# Editing a helical minibinder against CutA

The site on CutA, a divalent-cation tolerance protein from Rhodocyclales, poses a mixed chemical problem. Aromatic rings and prolines lie among acidic side chains and exposed backbone, spread over strands, loops and helices. A binder has to cover the nonpolar surface while compensating the polar groups that it takes away from water.

Target sequence: MTTQLVLTTAPDTELADRLAHELIANGLAACVKQFAPCQSTYRWQGQIERTTEIPLVIVTDDTRYPELEAWLKAAHPYDLPEILAIPCTGGHPGYLAWASNCTRAPT

Starting design, a 67-residue minibinder: GESEEEIEARVRNSPDGHHARSAMDSLKEAIAEGDEENTGMYSRKMAYWTERFRKKGLLRIFLKVIQ

The two are predicted to dock like this:
Amino acid sequence: MTTQLVLTTAPDTELADRLAHELIANGLAACVKQFAPCQSTYRWQGQIERTTEIPLVIVTDDTRYPELEAWLKAAHPYDLPEILAIPCTGGHPGYLAWASNCTRAPT
Amino acid sequence: GESEEEIEARVRNSPDGHHARSAMDSLKEAIAEGDEENTGMYSRKMAYWTERFRKKGLLRIFLKVIQ
């Protein structure tokens, strides 16, 4: 079992708030960090676009990631939402144990 | 400034316009297939996009884009 940081974004603060609350309530995340709005720059249909997004960092357990990804895909308004998982190669043991406890799958 | 036709083109070709139209296309497909679960899911996504464009004052344009 390995703690993961899952990166995603929301198009506005209202959706960011809802995603964060529901991820915690469903036991899919131990913590959700919501950041200040950022500008995302990318190429879209041959043009460089800039959009405002709310970055989210989700602390979860790798055993829950498949369910987290499926839940995010259903809840997120985009057809191809940014969902990237980064495994933690270390951390404060007490924090890691707490995070795993928060995301333990119901029996 | 910008004419209504220019605004419509800008919205249609924008990332938000693409996401909204993609969700509408998926909703139509789910309804045609009798897929109740996906109909519910894409209906909620369409509700999100409708409200987002309404807040921007673009509801009339949005309705044209998702047809």

The binder presents its second and third helices. From helix 2, P15 and H18 lie against the target's strands around W44, while H19 and S22 reach the target's Y78 and D79. From helix 3, M41, K45 and W49 meet the target's K73 to Y78 stretch, and Y48, R52 and K55 face its P11 to L15 segment.

All structures here are computational predictions, and every outcome is judged from the modelled interface, not measured. Each mutant is made from, and compared with, the best design so far, which I call the template. Edits always refer to binder residues.

## M41K/K45A/R52A

With M41K/K45A/R52A, predicted binding is essentially unchanged. In the template, the binder's K45 hydrogen-bonds to the backbone of target K73 and H76, where a helix ends. A45 keeps only the contact with target P77, but K41, a turn away, now bonds to the backbone of K73, H76 and Y78. One lysine seems to stand in for the other. A52 gives up the arginine's hold on target P11 and D12, and the pose shifts, adding helix 2 bonds to target E49 and D79. The starting design remains the template.

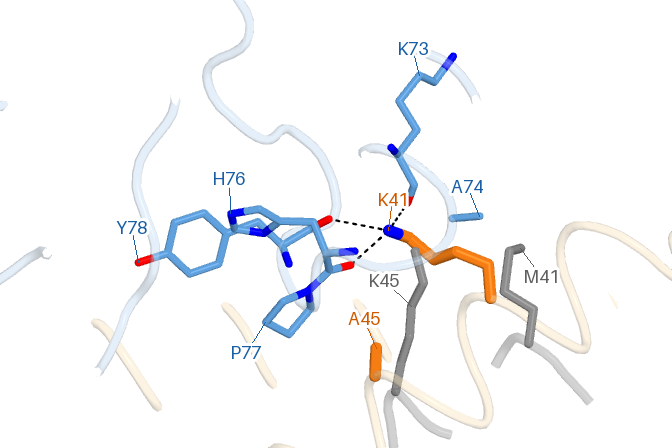
K45A and M41K near target K73, A74 and H76 to Y78, with old side chains in gray, new ones in orange and target residues in blue. Only one of the repeated predictions is pictured each time, with dashes for its possible hydrogen bonds; the text follows the consensus of the predictions, so the two can differ.

## M41F

M41F is predicted to diminish binding. The methionine on helix 3 rests against target A74, and with phenylalanine the complex cannot be placed reliably. A rigid ring may fit poorly where a flexible chain can adapt, although there are no contacts to confirm this.

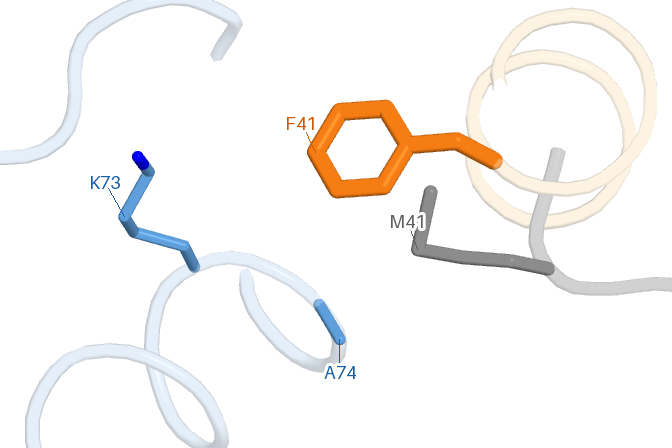
M41F beside target K73 and A74.

## K45L

The K45L mutant is predicted to bind much more weakly, and no dependable pose emerges. Leucine could replace the lysine's nonpolar contact with target A74 and P77, but it has nothing to donate to the backbone carbonyls of K73 and H76. This time there is no lysine at binder position 41 to take over.

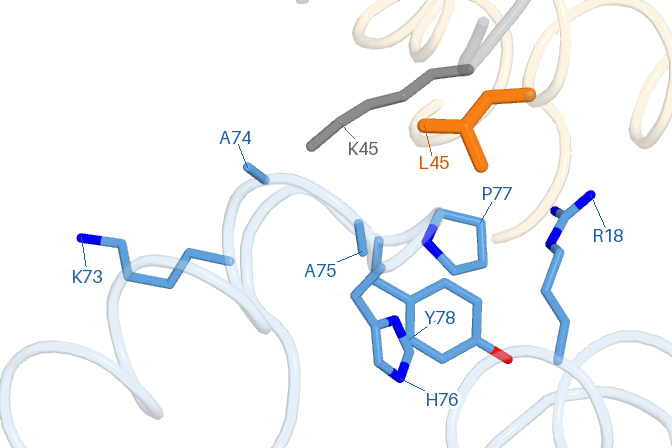
K45L with target R18 and K73 to Y78.

## S22N

S22N leaves predicted binding about where it was. The serine on helix 2 hydrogen-bonds to target D79, whereas asparagine simply leans against it. That particular bond appears dispensable, or the new contact makes up for it. The edit is not kept.

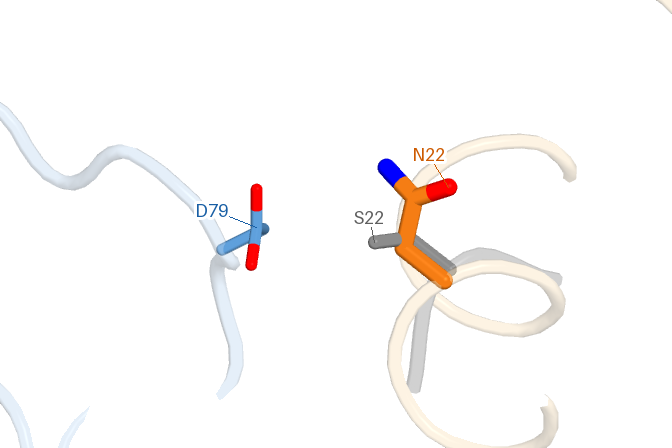
S22N next to target D79.

## K45I

Predicted binding is sharply reduced by K45I, with no trustworthy docking. Like leucine, isoleucine cannot reproduce the hydrogen bonds to the target's K73 and H76 backbone. A different hydrophobic shape does not help, which suggests that the lysine's polar tip matters.

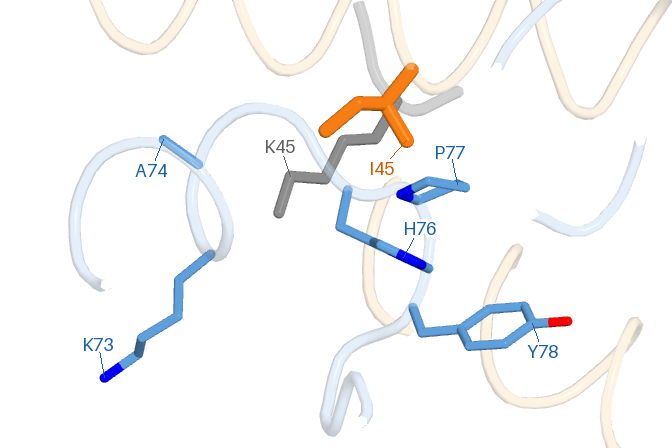
K45I facing target K73, A74 and H76 to Y78.

## H19F/K45R/W49Y

Together, H19F/K45R/W49Y are predicted to diminish binding severely. In the template, H19 bonds to target D79, K45 to the backbone of K73 and H76, and W49 to the backbone of P77 while covering P77 and Y78. The substitutions look conservative, but each removes or repositions a hydrogen-bond donor aimed at the same stretch of target. The pose becomes uncertain, and I cannot divide the blame.

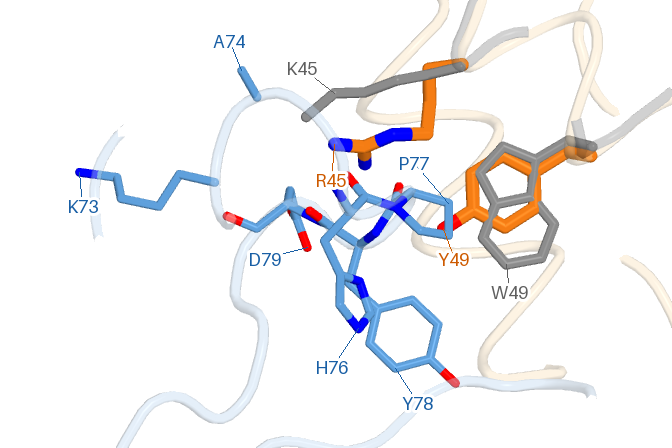
K45R and W49Y, with the mutant laid onto the earlier design's pose, near target K73, A74 and H76 to D79.

## K45D

K45D is predicted to weaken binding greatly, and the model finds no convincing arrangement. Carbonyls at the end of a helix carry partial negative charge, which suits an ammonium group. Aspartate is shorter, donates no hydrogen bond, and would presumably be repelled by the target backbone around K73 and H76.

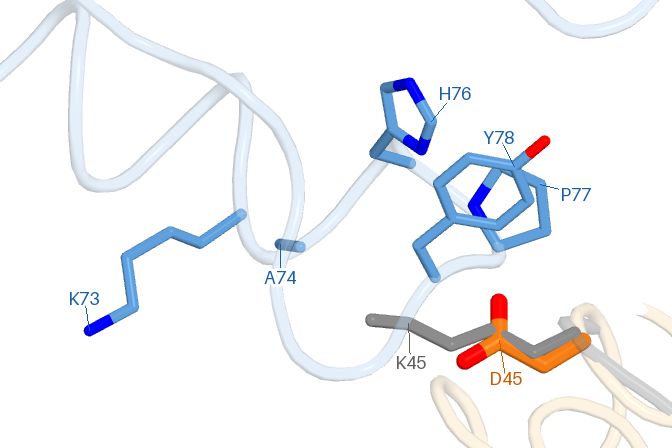
K45D opposite target K73, A74 and H76 to Y78.

## S14F/P15Q/H18A

The S14F/P15Q/H18A mutant is predicted to bind more weakly. At the start of helix 2, the template's P15 sits against target Y42, W44 and E49, H18 lies on W44, and the loop residue S14 just grazes that tryptophan. The mutant has no well-defined pose. Removing the proline and histidine rings may strip this patch of its cover, but the added phenylalanine could also be responsible.

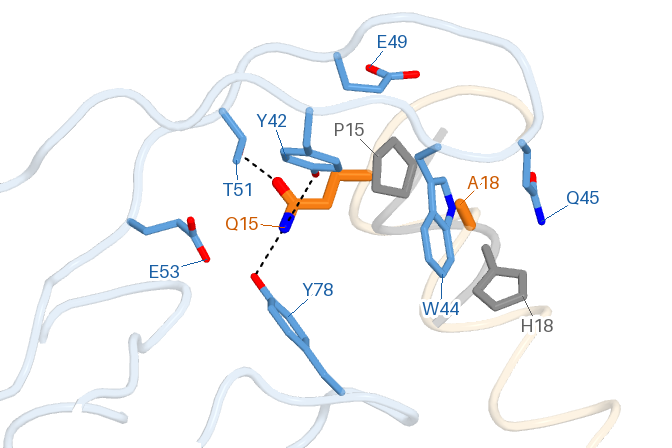
P15Q and H18A among target Y42, W44, Q45, E49, T51, E53 and Y78.

## H19R

H19R is predicted to boost binding substantially, and this mutant becomes the template. Arginine keeps the histidine's contact with target Y78 but drops its bond to D79. Elsewhere, binder H18 gains a bond to target E49, S26 gains one to D79, and P15 moves from W44 to T51. The binder's K45 loses contact with target A74, and R52 loses its bond to the P11 backbone.

The same gains appeared in M41K/K45A/R52A without a net benefit, so they may not be the whole explanation. A long cationic side chain plausibly suits an aromatic ring in acidic surroundings, although no salt bridge from R19 is seen.

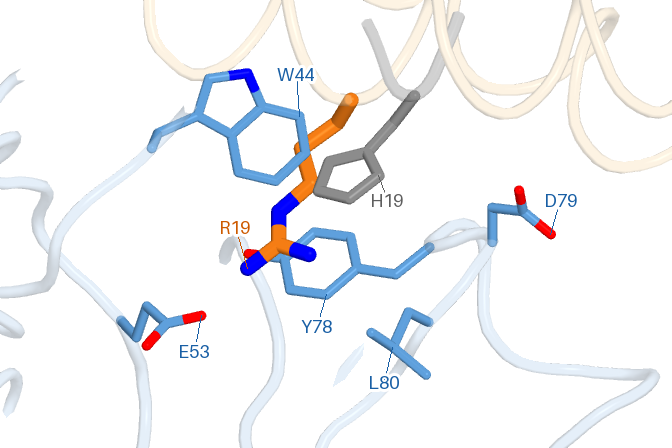
H19R with target W44, E53, Y78, D79 and L80.

## K45H

On the new template, K45H causes a steep fall in predicted binding and leaves the pose unresolved. Histidine can donate a hydrogen bond, but it is shorter than lysine and mostly uncharged. It probably cannot serve the backbone of target K73 and H76 in the same way.

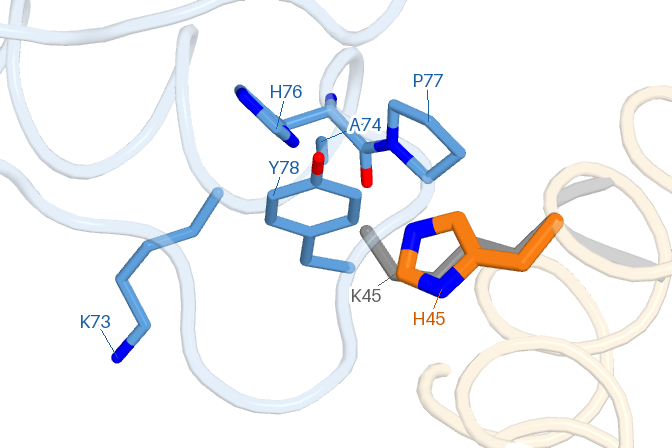
K45H close to target K73, A74 and H76 to Y78.

## K45E

Predicted binding is greatly reduced with K45E, again without a credible pose. Glutamate reaches further than aspartate but brings the same negative charge toward the carbonyls of target K73 and H76. Extra length apparently does not make up for unsuitable chemistry.

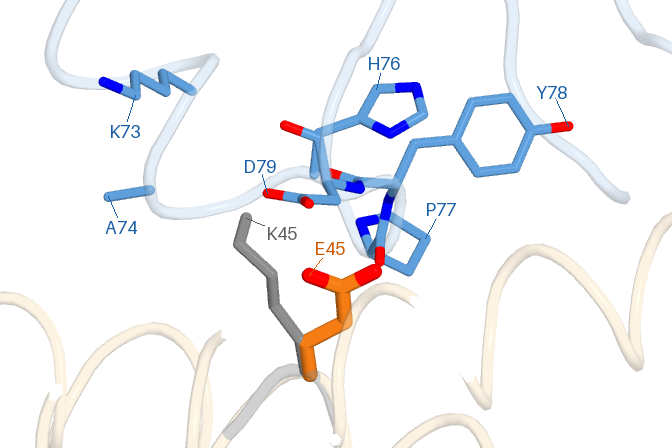
K45E, with the mutant laid onto the earlier design's pose, beside target K73, A74 and H76 to D79.

## R19N/S26Q/Y42H

R19N/S26Q/Y42H is predicted to diminish binding. N19 still touches target Y78 and adds a bond to the D79 backbone. However, the binder's S26 and Y42 both hydrogen-bonded to D79, and now Q26 only brushes it while H42 makes no lasting contact. Binder P15 returns to target Y42 and W44, and H18 lets go of E49. Losing the arginine, losing the hydroxyls around D79, or both could account for the result.

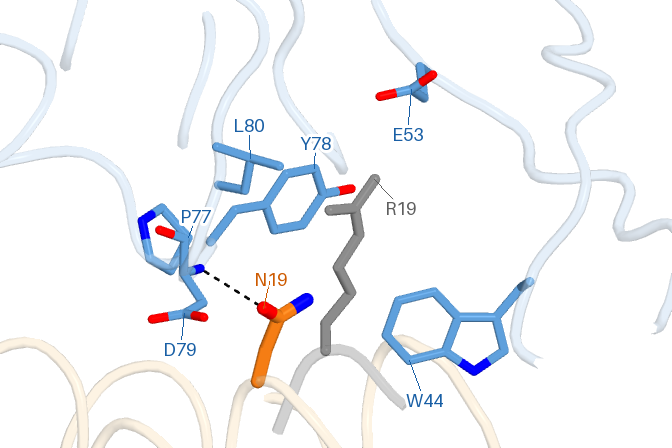
R19N amid target W44, E53 and P77 to L80.

## K45R

With K45R alone, the binder is predicted to bind far more weakly. Arginine preserves the bonds to the backbone of target K73 and H76 and the contact with P77, and even adds a salt bridge to D79. Meanwhile, binder S26 and Y42 both lose their bonds to D79. I infer that the broad guanidinium disturbs this network, though the contacts hardly explain so large a drop. Positive charge alone is not enough here.

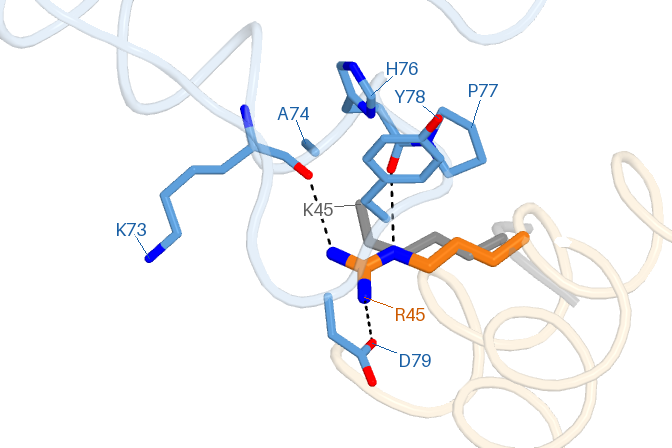
K45R alongside target K73, A74 and H76 to D79.

## N13E/S22K/R52Y

Predicted binding is reduced for N13E/S22K/R52Y. Binder position 13 stays peripheral, skimming target W44 instead of E49. K22 forms a salt bridge with target D79, but Y52 gives up the one to D12 and scarcely reaches it. The bonds from binder S26 to D79 and H18 to E49 also go. As with K45R, a new charge at D79 coincides with lost hydrogen bonds, although no single edit is isolated here.

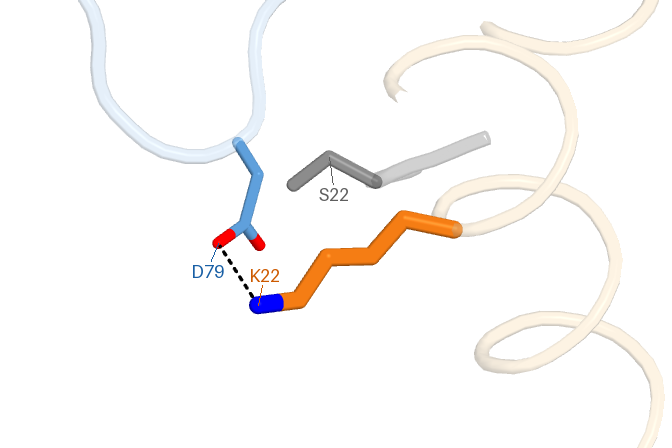
S22K adjacent to target D79.

## Y48V

Y48V is predicted to diminish binding markedly. The tyrosine on helix 3 spans target P11 and P77 and hydrogen-bonds to D12, tying two separate loops to the binder. Valine reaches only P77. Binder R52 settles against P11 and D12, and R19 touches target W44, while the binder's Y42 loses its bond to D79. The tyrosine's reach and hydroxyl seem hard for neighbours to replace.

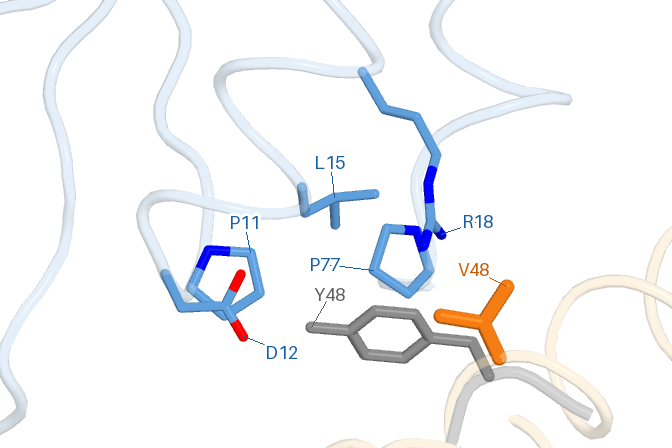
Y48V with target P11, D12, L15, R18 and P77.

## I7K/R21M/A23V

The I7K/R21M/A23V mutant is predicted to bind more tightly, and it takes over as the template. Binder position 7 on helix 1 and position 21 on helix 2 have no persistent target contact before or after. V23 rests against target D79, which alanine hardly reached. Filling that gap is the visible explanation, but the other edits could act through the binder's own fold, so the credit belongs to the set.

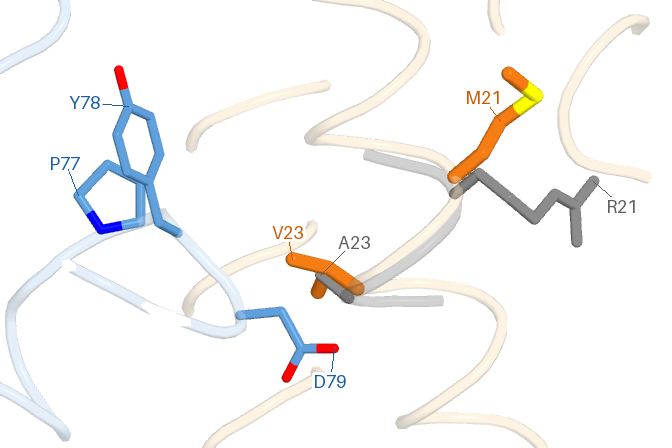
A23V and R21M near target P77, Y78 and D79.

## R19Y

Predicted binding drops heavily with R19Y. Tyrosine keeps the contact with target Y78 and adds a hydrogen bond to target Y42, while binder S22 loses touch with W44. These modest changes do not explain the size of the effect. Histidine, asparagine and tyrosine all reach Y78, so arginine's advantage probably lies in its charge and flexible length.

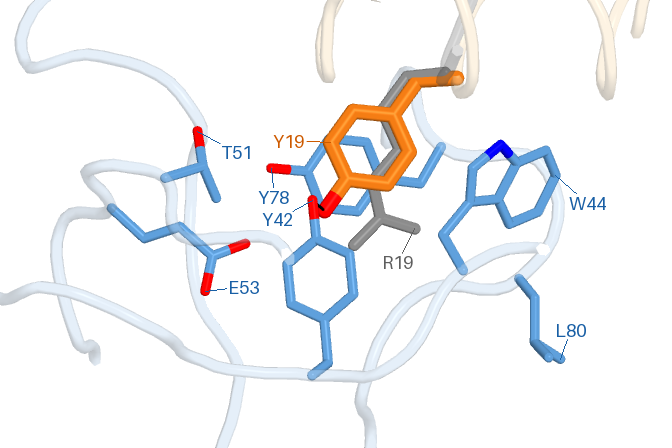
R19Y surrounded by target Y42, W44, T51, E53, Y78 and L80.

## What CutA wants from a binder

The best design overall carries I7K/H19R/R21M/A23V. It has a confidently modelled interface and is predicted to bind far more tightly than the start.

Final sequence: GESEEEKEARVRNSPDGHRAMSVMDSLKEAIAEGDEENTGMYSRKMAYWTERFRKKGLLRIFLKVIQ

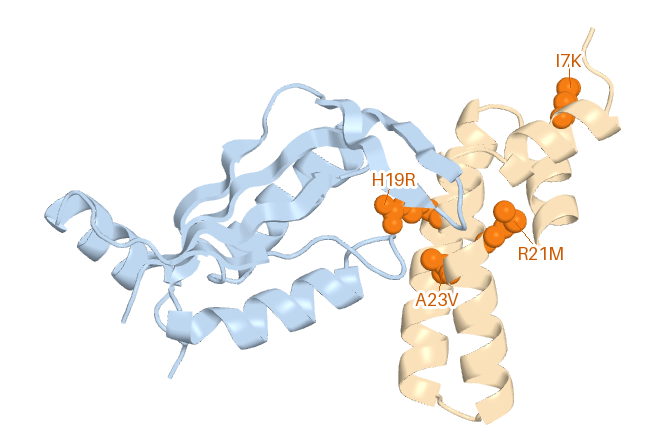
The whole final complex, with the target in pale blue, the binder in pale orange and side chains that differ from the start as orange spheres.

The predictions favor a lysine directed at the target backbone of K73, H76 and Y78. Binder position 45 supplies it, and the only tolerated replacement comes with a lysine at 41. They also favor arginine at 19 against target Y78, and tyrosine at 48 linking target P11, L15 and P77 while bonding to D12.

Around target D79, the preferred design uses the hydroxyls of binder S22, S26 and Y42, with V23 alongside, though position 22 accepts asparagine. Binder P15 and H18 cover the strand patch, W49 covers target P77 and Y78, and R52 and K55 pair with target D12 and E14. These last roles rest on contacts and combined edits, so they are less certain.

The predictions argue against hydrophobic or acidic residues, histidine or even arginine at binder position 45, phenylalanine at 41, tyrosine at 19, and shrinking 48 to valine. They also caution against adding a salt bridge to target D79 at the expense of the hydrogen bonds already around it.